Mutating an antibody Fv against a Rhodanobacteraceae protein

The target is the beta-lactamase hydrolase-like protein phosphatase-like domain-containing protein from Rhodanobacteraceae, or possibly one domain of it.

Target sequence: MNAYLPHQCCPENRLFCGGQPDEAQLADFAAAHPGGCVINLRPASETGDWDEAAVAKRLGLAYASVPVAGPQDLTQANAAAFARALEAHRGSPMLIHCATGQRVGALLALKAAWVDGCGTADALVAGRSGGLTALEPQVLDLLSRR

Starting heavy chain (HC) and light chain (LC), each numbered sequentially: VH: QVQLQESGPGLVKPSETLSLTCTVSGGSISSRDYYWGWIRQPPGKGLEWIGSISYSGNTYYNPSLKSRVTISVDTSKNQFSLKMNSMTAADTAVYYCARVLHYIRRRGRLYGINAFDYWGQGTLVTVSS VL: QSALTQPPSVSGAPGQRVAISCTGSSAIIGGPGGVHWYQQLPRTAPKLLIYGNSNRPSGVPDRFSGSQSGTSASLVITGLQPEDEADYFCQSVDAWLNDLVFGTGTKVTVL

Structure prediction before any mutation:
């Protein structure tokens, strides 16, 4: 009973990837994983009045933002920013999410290829471990340009 | 037995703001598993999603309408509302409110669905001078 | 305009099988929540018929079935009956933003 996110995947121990959590799900994560971090890929303009940073702060969670609004933001700069956010919280439990989980899977694949130097096949395995499905063709297209 | 009922004016003048309210009965708007949505259908045409909102204010808007649309929730009245600015004749449509089955829970897993499982009867809004 | 395309109409005689396609990008058709289908009888609100590609809500006859493969989803009606004459819409989400997208609609005529 450890579903903190819709469509949750756990590519590594204490690394949770998926879609948008509600406040109760964030509270469940905070209780089970003291010192945990939320990494949100949704731009603030996407969420209306929902202030996730404030919710995370009240729950004692660290909070990072790596906004990816659409395909134009699947860039080397954002893969690097995502890698930096992961490194900044290495050793802590991490809850990484967007609206559906697909942008998370995409950035995991792009980080593997463009930051970690993996080949395309290993990069797609990394993406799939984080839940990449619907956006995989777009990721493959980006990776084929290298 | 959740029921949804739209209310508001049936006639709006061009450039004015449409304001509709959906009253939910037979269930609570404060459910974690549901969002509450607005959909429209011009006469003889297809369905267009306008936007959706959770009881806690998390919203999704159709990008083509986002600049003109505000959806809000009033949990104390078990209601949610639509405001749409700058109405034109092209906005003449039947407006539906609906419950969005946002999540389902199965075997300890959480699945995002986003289907409309209960609909109001719809209200015709005509934009005419 | 819709990113999910359906044929404008299909027809069949009573007892026959009809299929309705719904096509779009993999970001919409292949989304993790699946494709949903609605029946809209004349002058009524739509009714959920299939969700998550293939699941029937309680009360929907088993002659309605759904599937998804690649960039296409399909609603199949077997044993077509006069009361099945209606408009049918697919719907899914854009996997990017969770934007809800309806198909263009298909009128089913029972001959």

All structures and effects on binding described here are computed predictions, and none has been measured in an experiment.

1. What happens when HC L110K puts a charge into CDR-H3, where the leucine rests against target L5 and P6 and shares a backbone hydrogen bond with target H7? The mutation is predicted to be severely damaging. The variant cannot be placed reliably on the target, but a charged tip plausibly suits this nonpolar patch poorly. The starting design remains the reference, the best design so far.

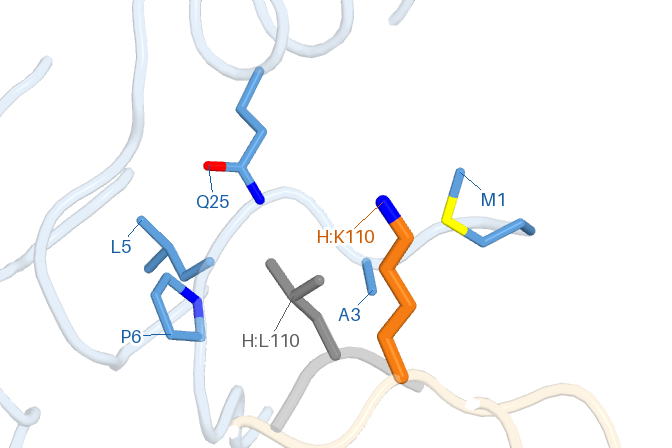
HC L110K, with the old side chain gray, the new one orange, and target M1, A3, L5, P6 and Q25 blue. Only one of the repeated predictions is pictured each time, with dashes for its possible hydrogen bonds; a bond that most other predictions lack is treated as absent in the text.

2. LC N98, in CDR-L3, lies against target T100, so what follows when LC N98G removes its side chain? This is predicted to be very helpful, and the variant becomes the reference. Glycine only grazes target A99 and T100, so added contact cannot explain the gain. Perhaps it relieves crowding, or allows a backbone shape that is harder for other residues to adopt.

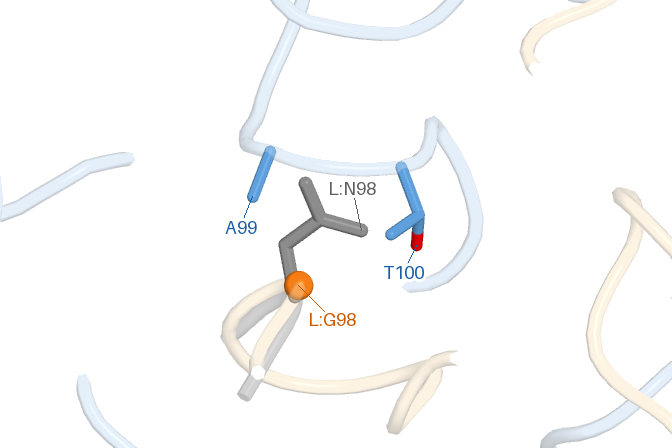
LC N98G beside target A99 and T100.

3. How do HC L110D, LC S26H and LC G98F fare together? The leucine covers target L5 and P6, the CDR-L1 serine hydrogen-bonds to the backbone of target A134, and the glycine skims target A99 and T100. The combination is predicted to be very harmful and is dropped. Aspartate keeps the backbone bond to target H7 but trades nonpolar packing for a hydrogen bond to target Q25. Histidine gives up serine's bond and leans on target P137, while phenylalanine presses against target A99 and T100. Lost packing and a crowded CDR-L3 are both plausible causes.

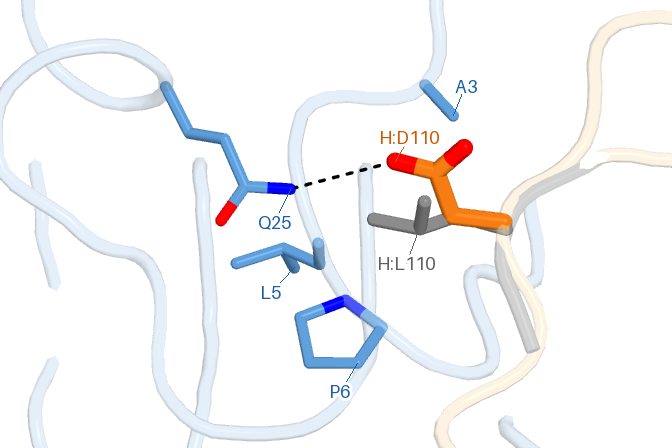
HC L110D with target A3, L5, P6 and Q25.

4. What about HC L110W, HC Y111S and LC G30S, which replace the leucine on target L5 and P6, a tyrosine on target H7 and a CDR-L1 glycine brushing target T133 and A134? The set is predicted to be damaging, so the reference stands. Tryptophan meets target A3 instead, HC S111 hardly reaches target H7, and LC S30 settles against target A134. The backbones of HC 110 and HC G112 both lose their bonds to target H7, suggesting a displaced loop, though no single mutation can be blamed.

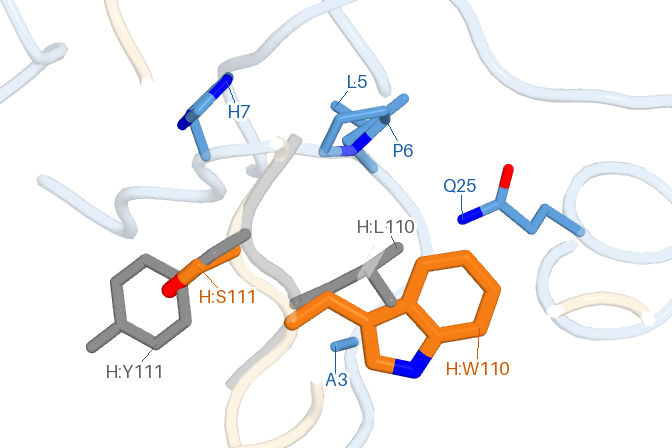
HC L110W and HC Y111S with target A3, L5, P6, H7 and Q25.

5. How does HC L110M compare with leucine on target L5 and P6? It is predicted to be tolerated, without clear gain, and leucine stays. Methionine preserves that packing and the backbone bond to target H7 while also reaching target A3 and Q25. A flexible nonpolar chain of similar size seems to do the same job.

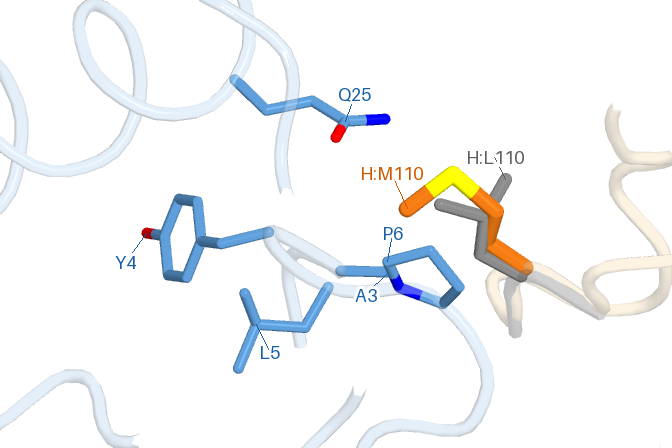
HC L110M among target A3, Y4, L5, P6 and Q25.

6. Next door, what does HC Y111T do by removing the ring that lies on target H7? The change is predicted to be harmless, leaving the reference as it is. Threonine makes only glancing contact with that histidine, which suggests the ring's packing contributes little.

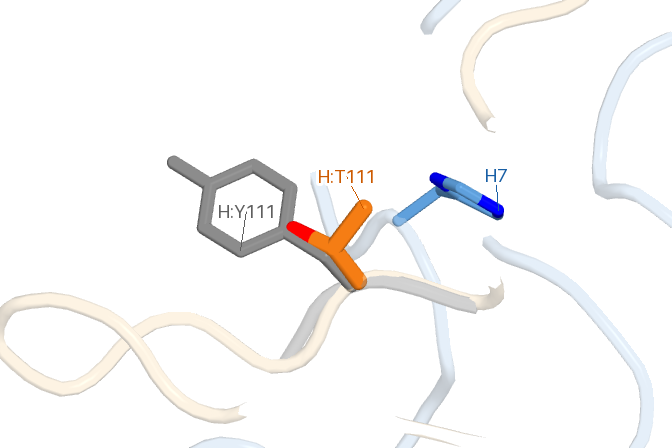
HC Y111T next to target H7.

7. HC G108 in CDR-H3 just brushes target M1 and A3, so what comes of adding a methyl group with HC G108A? The effect is predicted to be neutral, and glycine is retained. Alanine makes the same faint contacts, so the methyl apparently finds neither a pocket nor an obstacle.

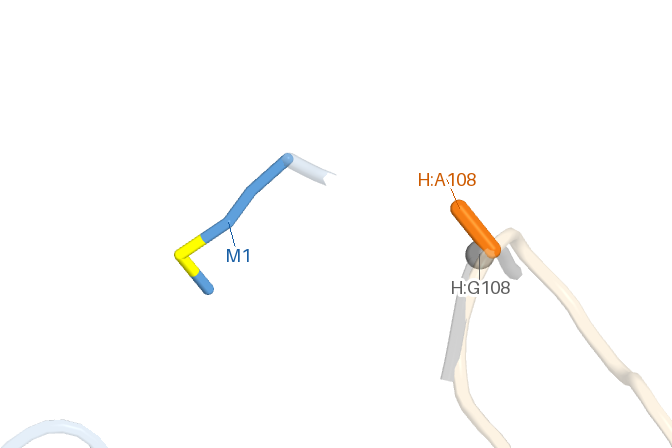
HC G108A near target M1.

8. What if HC N58P, LC G30M and LC G31A arrive together? The CDR-H2 asparagine sits against target W50, while both CDR-L1 glycines graze target A134 and LC G30 also skims target T133. This variant is predicted to be advantageous, and all three mutations enter the reference. Proline nestles against target Q20, T47 and W50, methionine lies on target A134, and alanine stays marginal. Nearby, HC S56 gains a backbone hydrogen bond with target E23, and HC Y60 packs against and hydrogen-bonds to target R42. Proline's rigid ring may hold CDR-H2 in a suitable shape, but its share of the gain is not isolated.

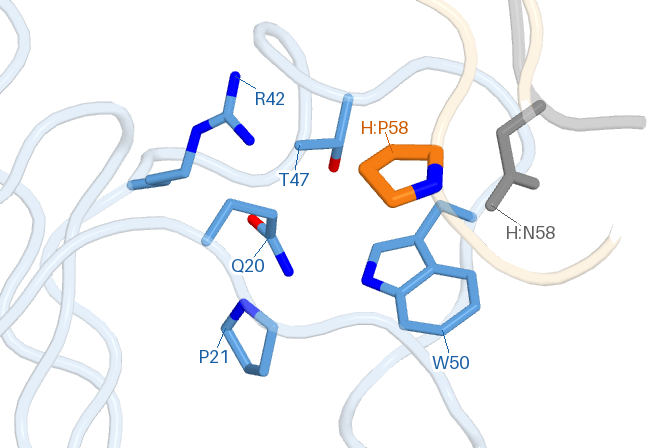
HC N58P with target Q20, P21, R42, T47 and W50.

9. Where do HC P58Q, HC R109V and LC W96S lead? The proline contacts target Q20, T47 and W50, and the CDR-H3 arginine lightly touches target A3 and Q8. The CDR-L3 tryptophan spreads across target G70, P71, L74, R103, L135 and Q138, with its backbone bonded to target R103. Together the mutations are predicted to be severely harmful, and they are discarded. No dependable pose emerges, so new contacts are unknown. A small polar serine could leave tryptophan's largely nonpolar site uncovered, and losing proline could loosen CDR-H2.

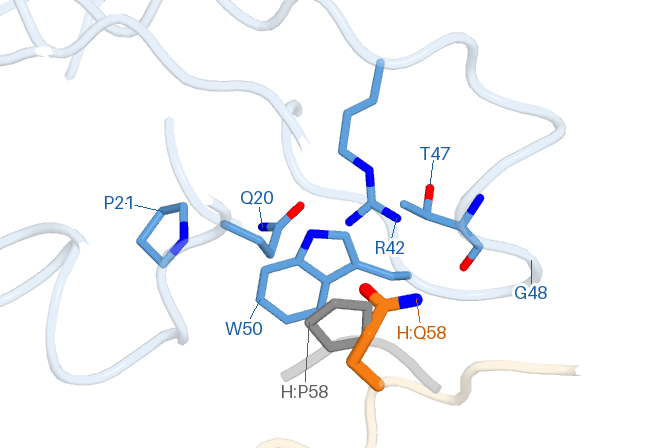
HC P58Q, laid onto the reference's pose, with target Q20, P21, R42, T47, G48 and W50.

10. And HC R109S, HC Y111L and LC W96M, which replace that same arginine and tryptophan along with a tyrosine now only skimming target H7? This trio is predicted to be tolerated, roughly matching the reference without replacing it. Serine has no stable contact, and leucine rests on target H7. Methionine still covers target G70, P71, L74 and L135 and keeps the backbone bond to target R103. Nonpolar coverage may matter more here than an aromatic ring, although contacts also shift elsewhere and could compensate.

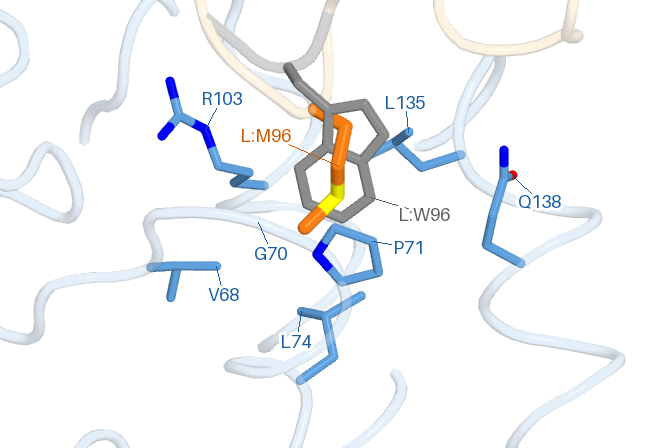
LC W96M with target V68, G70, P71, L74, R103, L135 and Q138.

11. In CDR-H1, HC R32 lies on target A24 and forms a salt bridge with target D28, so what should we expect of HC R32N? The swap is predicted to be harmless, though it is not adopted. Asparagine loses the bridge and scarcely reaches target D22 and A24. Salt bridges open to water often contribute little, which may be the case here.

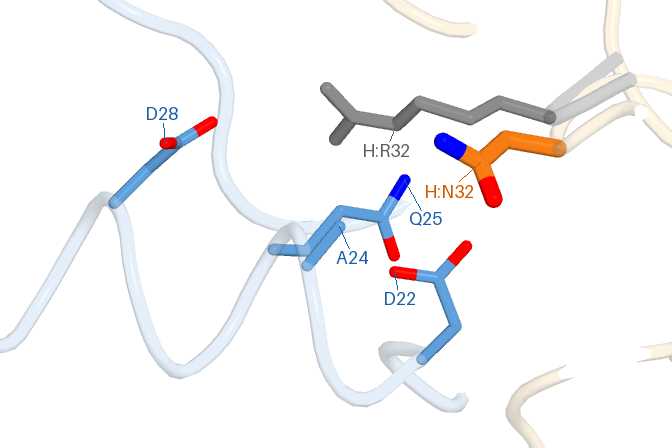
HC R32N facing target D22, A24, Q25 and D28.

12. What results from combining HC R105N in CDR-H3 with LC V93N and LC G98T in CDR-L3? The old residues make only faint contacts: arginine with target Q25, valine with target T100, and glycine with target A99 and T100. The variant is predicted to be highly damaging and is set aside. HC N105 holds no steady contact, LC N93 still grazes target T100, and LC T98 gains a hydrogen bond to target R42. These contacts do not explain the loss. Restoring a side chain at LC 98 may undo glycine's benefit, but the other mutations could matter too.

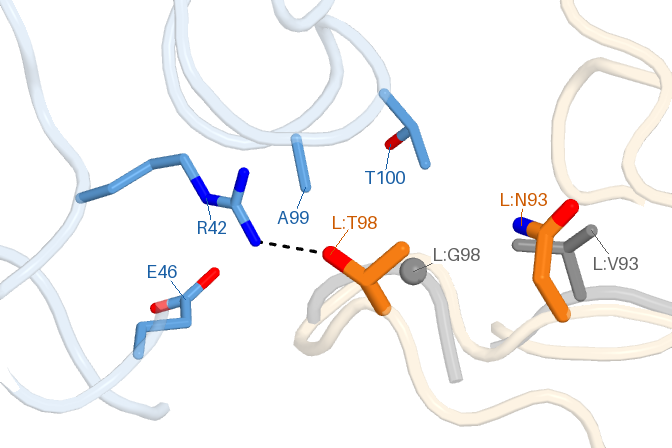
LC G98T and LC V93N with target R42, E46, A99 and T100.

13. How does LC S26T affect a position that hydrogen-bonds to the backbone of target A134? It is predicted to be tolerated, with no real change, so serine remains. Threonine also carries a hydroxyl and keeps the bond, adding a contact with target P137 that seems to be worth little.

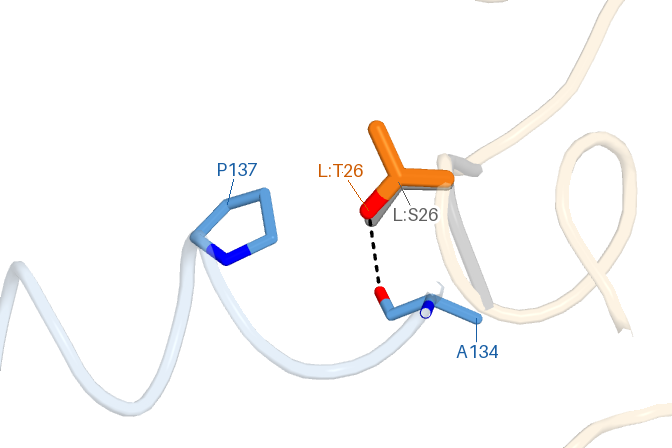
LC S26T beside target A134 and P137.

14. What does HC L110K do in the present reference, where leucine still sits on target L5 and P6? Lysine is predicted to be harmful again, though less drastically, and is not kept. The backbone bond to target H7 survives, but the nonpolar packing disappears, as does the bond from HC Y103 to target Q20. This suggests that the position needs a suitable side chain as well as its backbone bond.

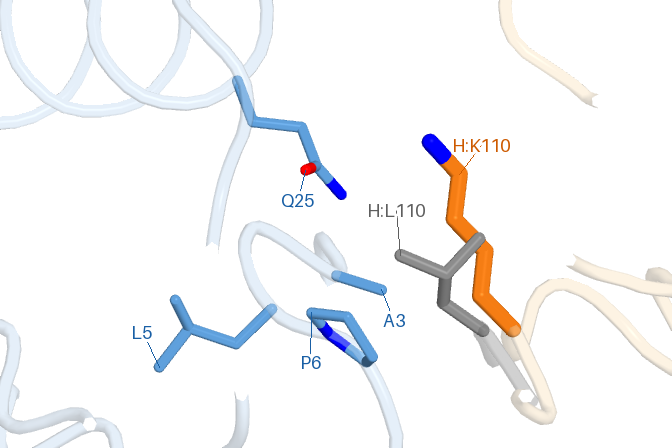
HC L110K with target A3, L5, P6 and Q25.

15. HC Y103 in CDR-H3 leans on target P6 and hydrogen-bonds to the backbone of target Q20, so how does HC Y103N turn out? Shortening this residue is predicted to be harmless, and the reference is unchanged. Asparagine loses the bond and merely brushes target P6 and Q25. The tyrosine's contacts appear dispensable, for reasons the structure does not make clear.

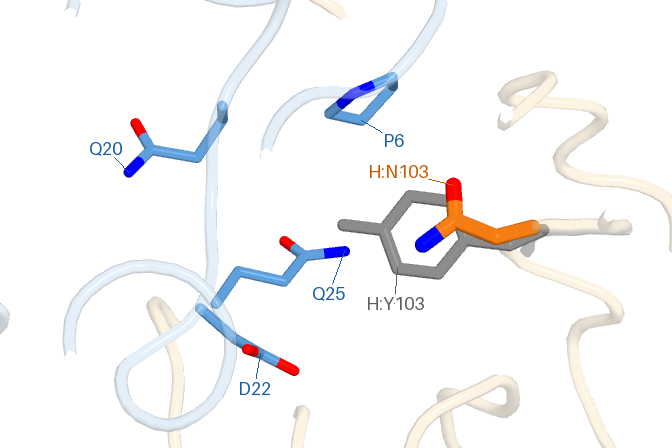
HC Y103N with target P6, Q20, D22 and Q25.

16. What happens when LC L97N replaces the CDR-L3 leucine lying against target E46? The mutation is predicted to be helpful and joins the reference. That packing gives way to a hydrogen bond from the LC N97 backbone to target R42. Elsewhere, HC T59 gains a backbone bond with target G48 and LC P32 meets target T100, while LC A95 loses its bond to that threonine. Since the new bonds use the binder's backbone, the benefit may come from loops settling differently, with a polar residue better suited to these charged surroundings.

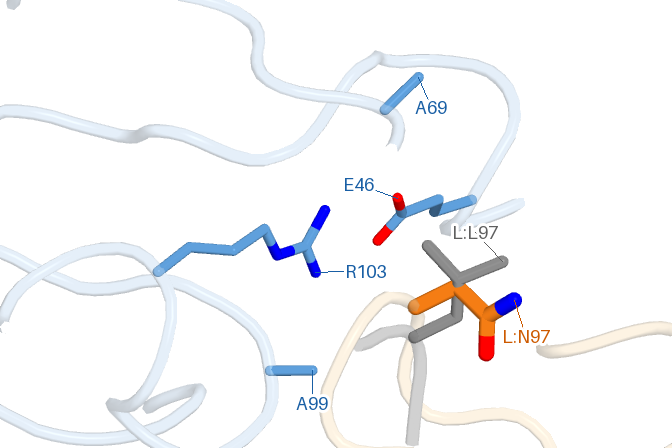
LC L97N with target E46, A69, A99 and R103.

17. What does LC S26H do alone, replacing the serine bonded to the backbone of target A134? It is predicted to be tolerated but brings no gain, so serine stays. Histidine exchanges the bond for packing against target P137, apparently an even trade. This points toward its companion mutations as the trouble in variant 3, although the reference has changed since then.

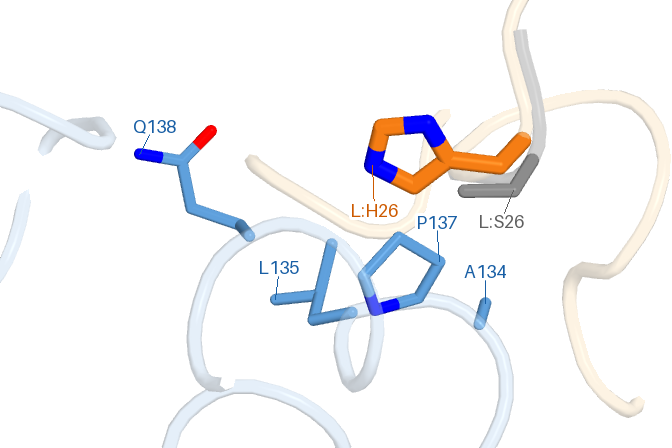
LC S26H with target A134, L135, P137 and Q138.

The best design is variant 16, which carries HC N58P with LC G30M, G31A, L97N and N98G. Together these are predicted to be highly advantageous over the start, and the interface is modelled with confidence.

Final sequences: VH: QVQLQESGPGLVKPSETLSLTCTVSGGSISSRDYYWGWIRQPPGKGLEWIGSISYSGPTYYNPSLKSRVTISVDTSKNQFSLKMNSMTAADTAVYYCARVLHYIRRRGRLYGINAFDYWGQGTLVTVSS VL: QSALTQPPSVSGAPGQRVAISCTGSSAIIMAPGGVHWYQQLPRTAPKLLIYGNSNRPSGVPDRFSGSQSGTSASLVITGLQPEDEADYFCQSVDAWNGDLVFGTGTKVTVL

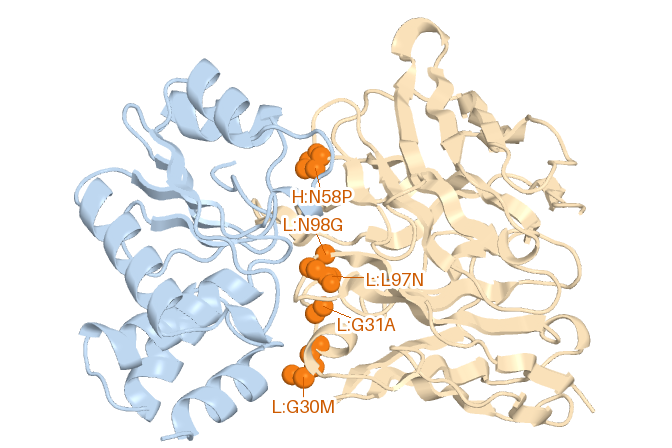
The final complex, with the target pale blue, the binder pale orange and side chains that differ from the start as orange spheres.

So what does this target want from a binder? The predictions favor a medium-sized nonpolar side chain, leucine or methionine, at HC 110, covering target L5 and P6 while the CDR-H3 backbone bonds to target H7. In CDR-L3 they favor glycine at LC 98 and asparagine at LC 97. On the less direct evidence of combined mutations, they also favor tryptophan or methionine at LC 96 against target P71, L74 and L135, and proline at HC 58 against target W50, accompanied by LC M30 and A31.

The single substitutions tried at HC 32, 103, 108 and 111 and at LC 26 make little predicted difference, even where a salt bridge or hydrogen bond disappears. The clearest thing to avoid is lysine at HC 110. Aspartate or tryptophan there, serine at LC 96, and phenylalanine or threonine at LC 98 are also suspect, although each appears only alongside other mutations.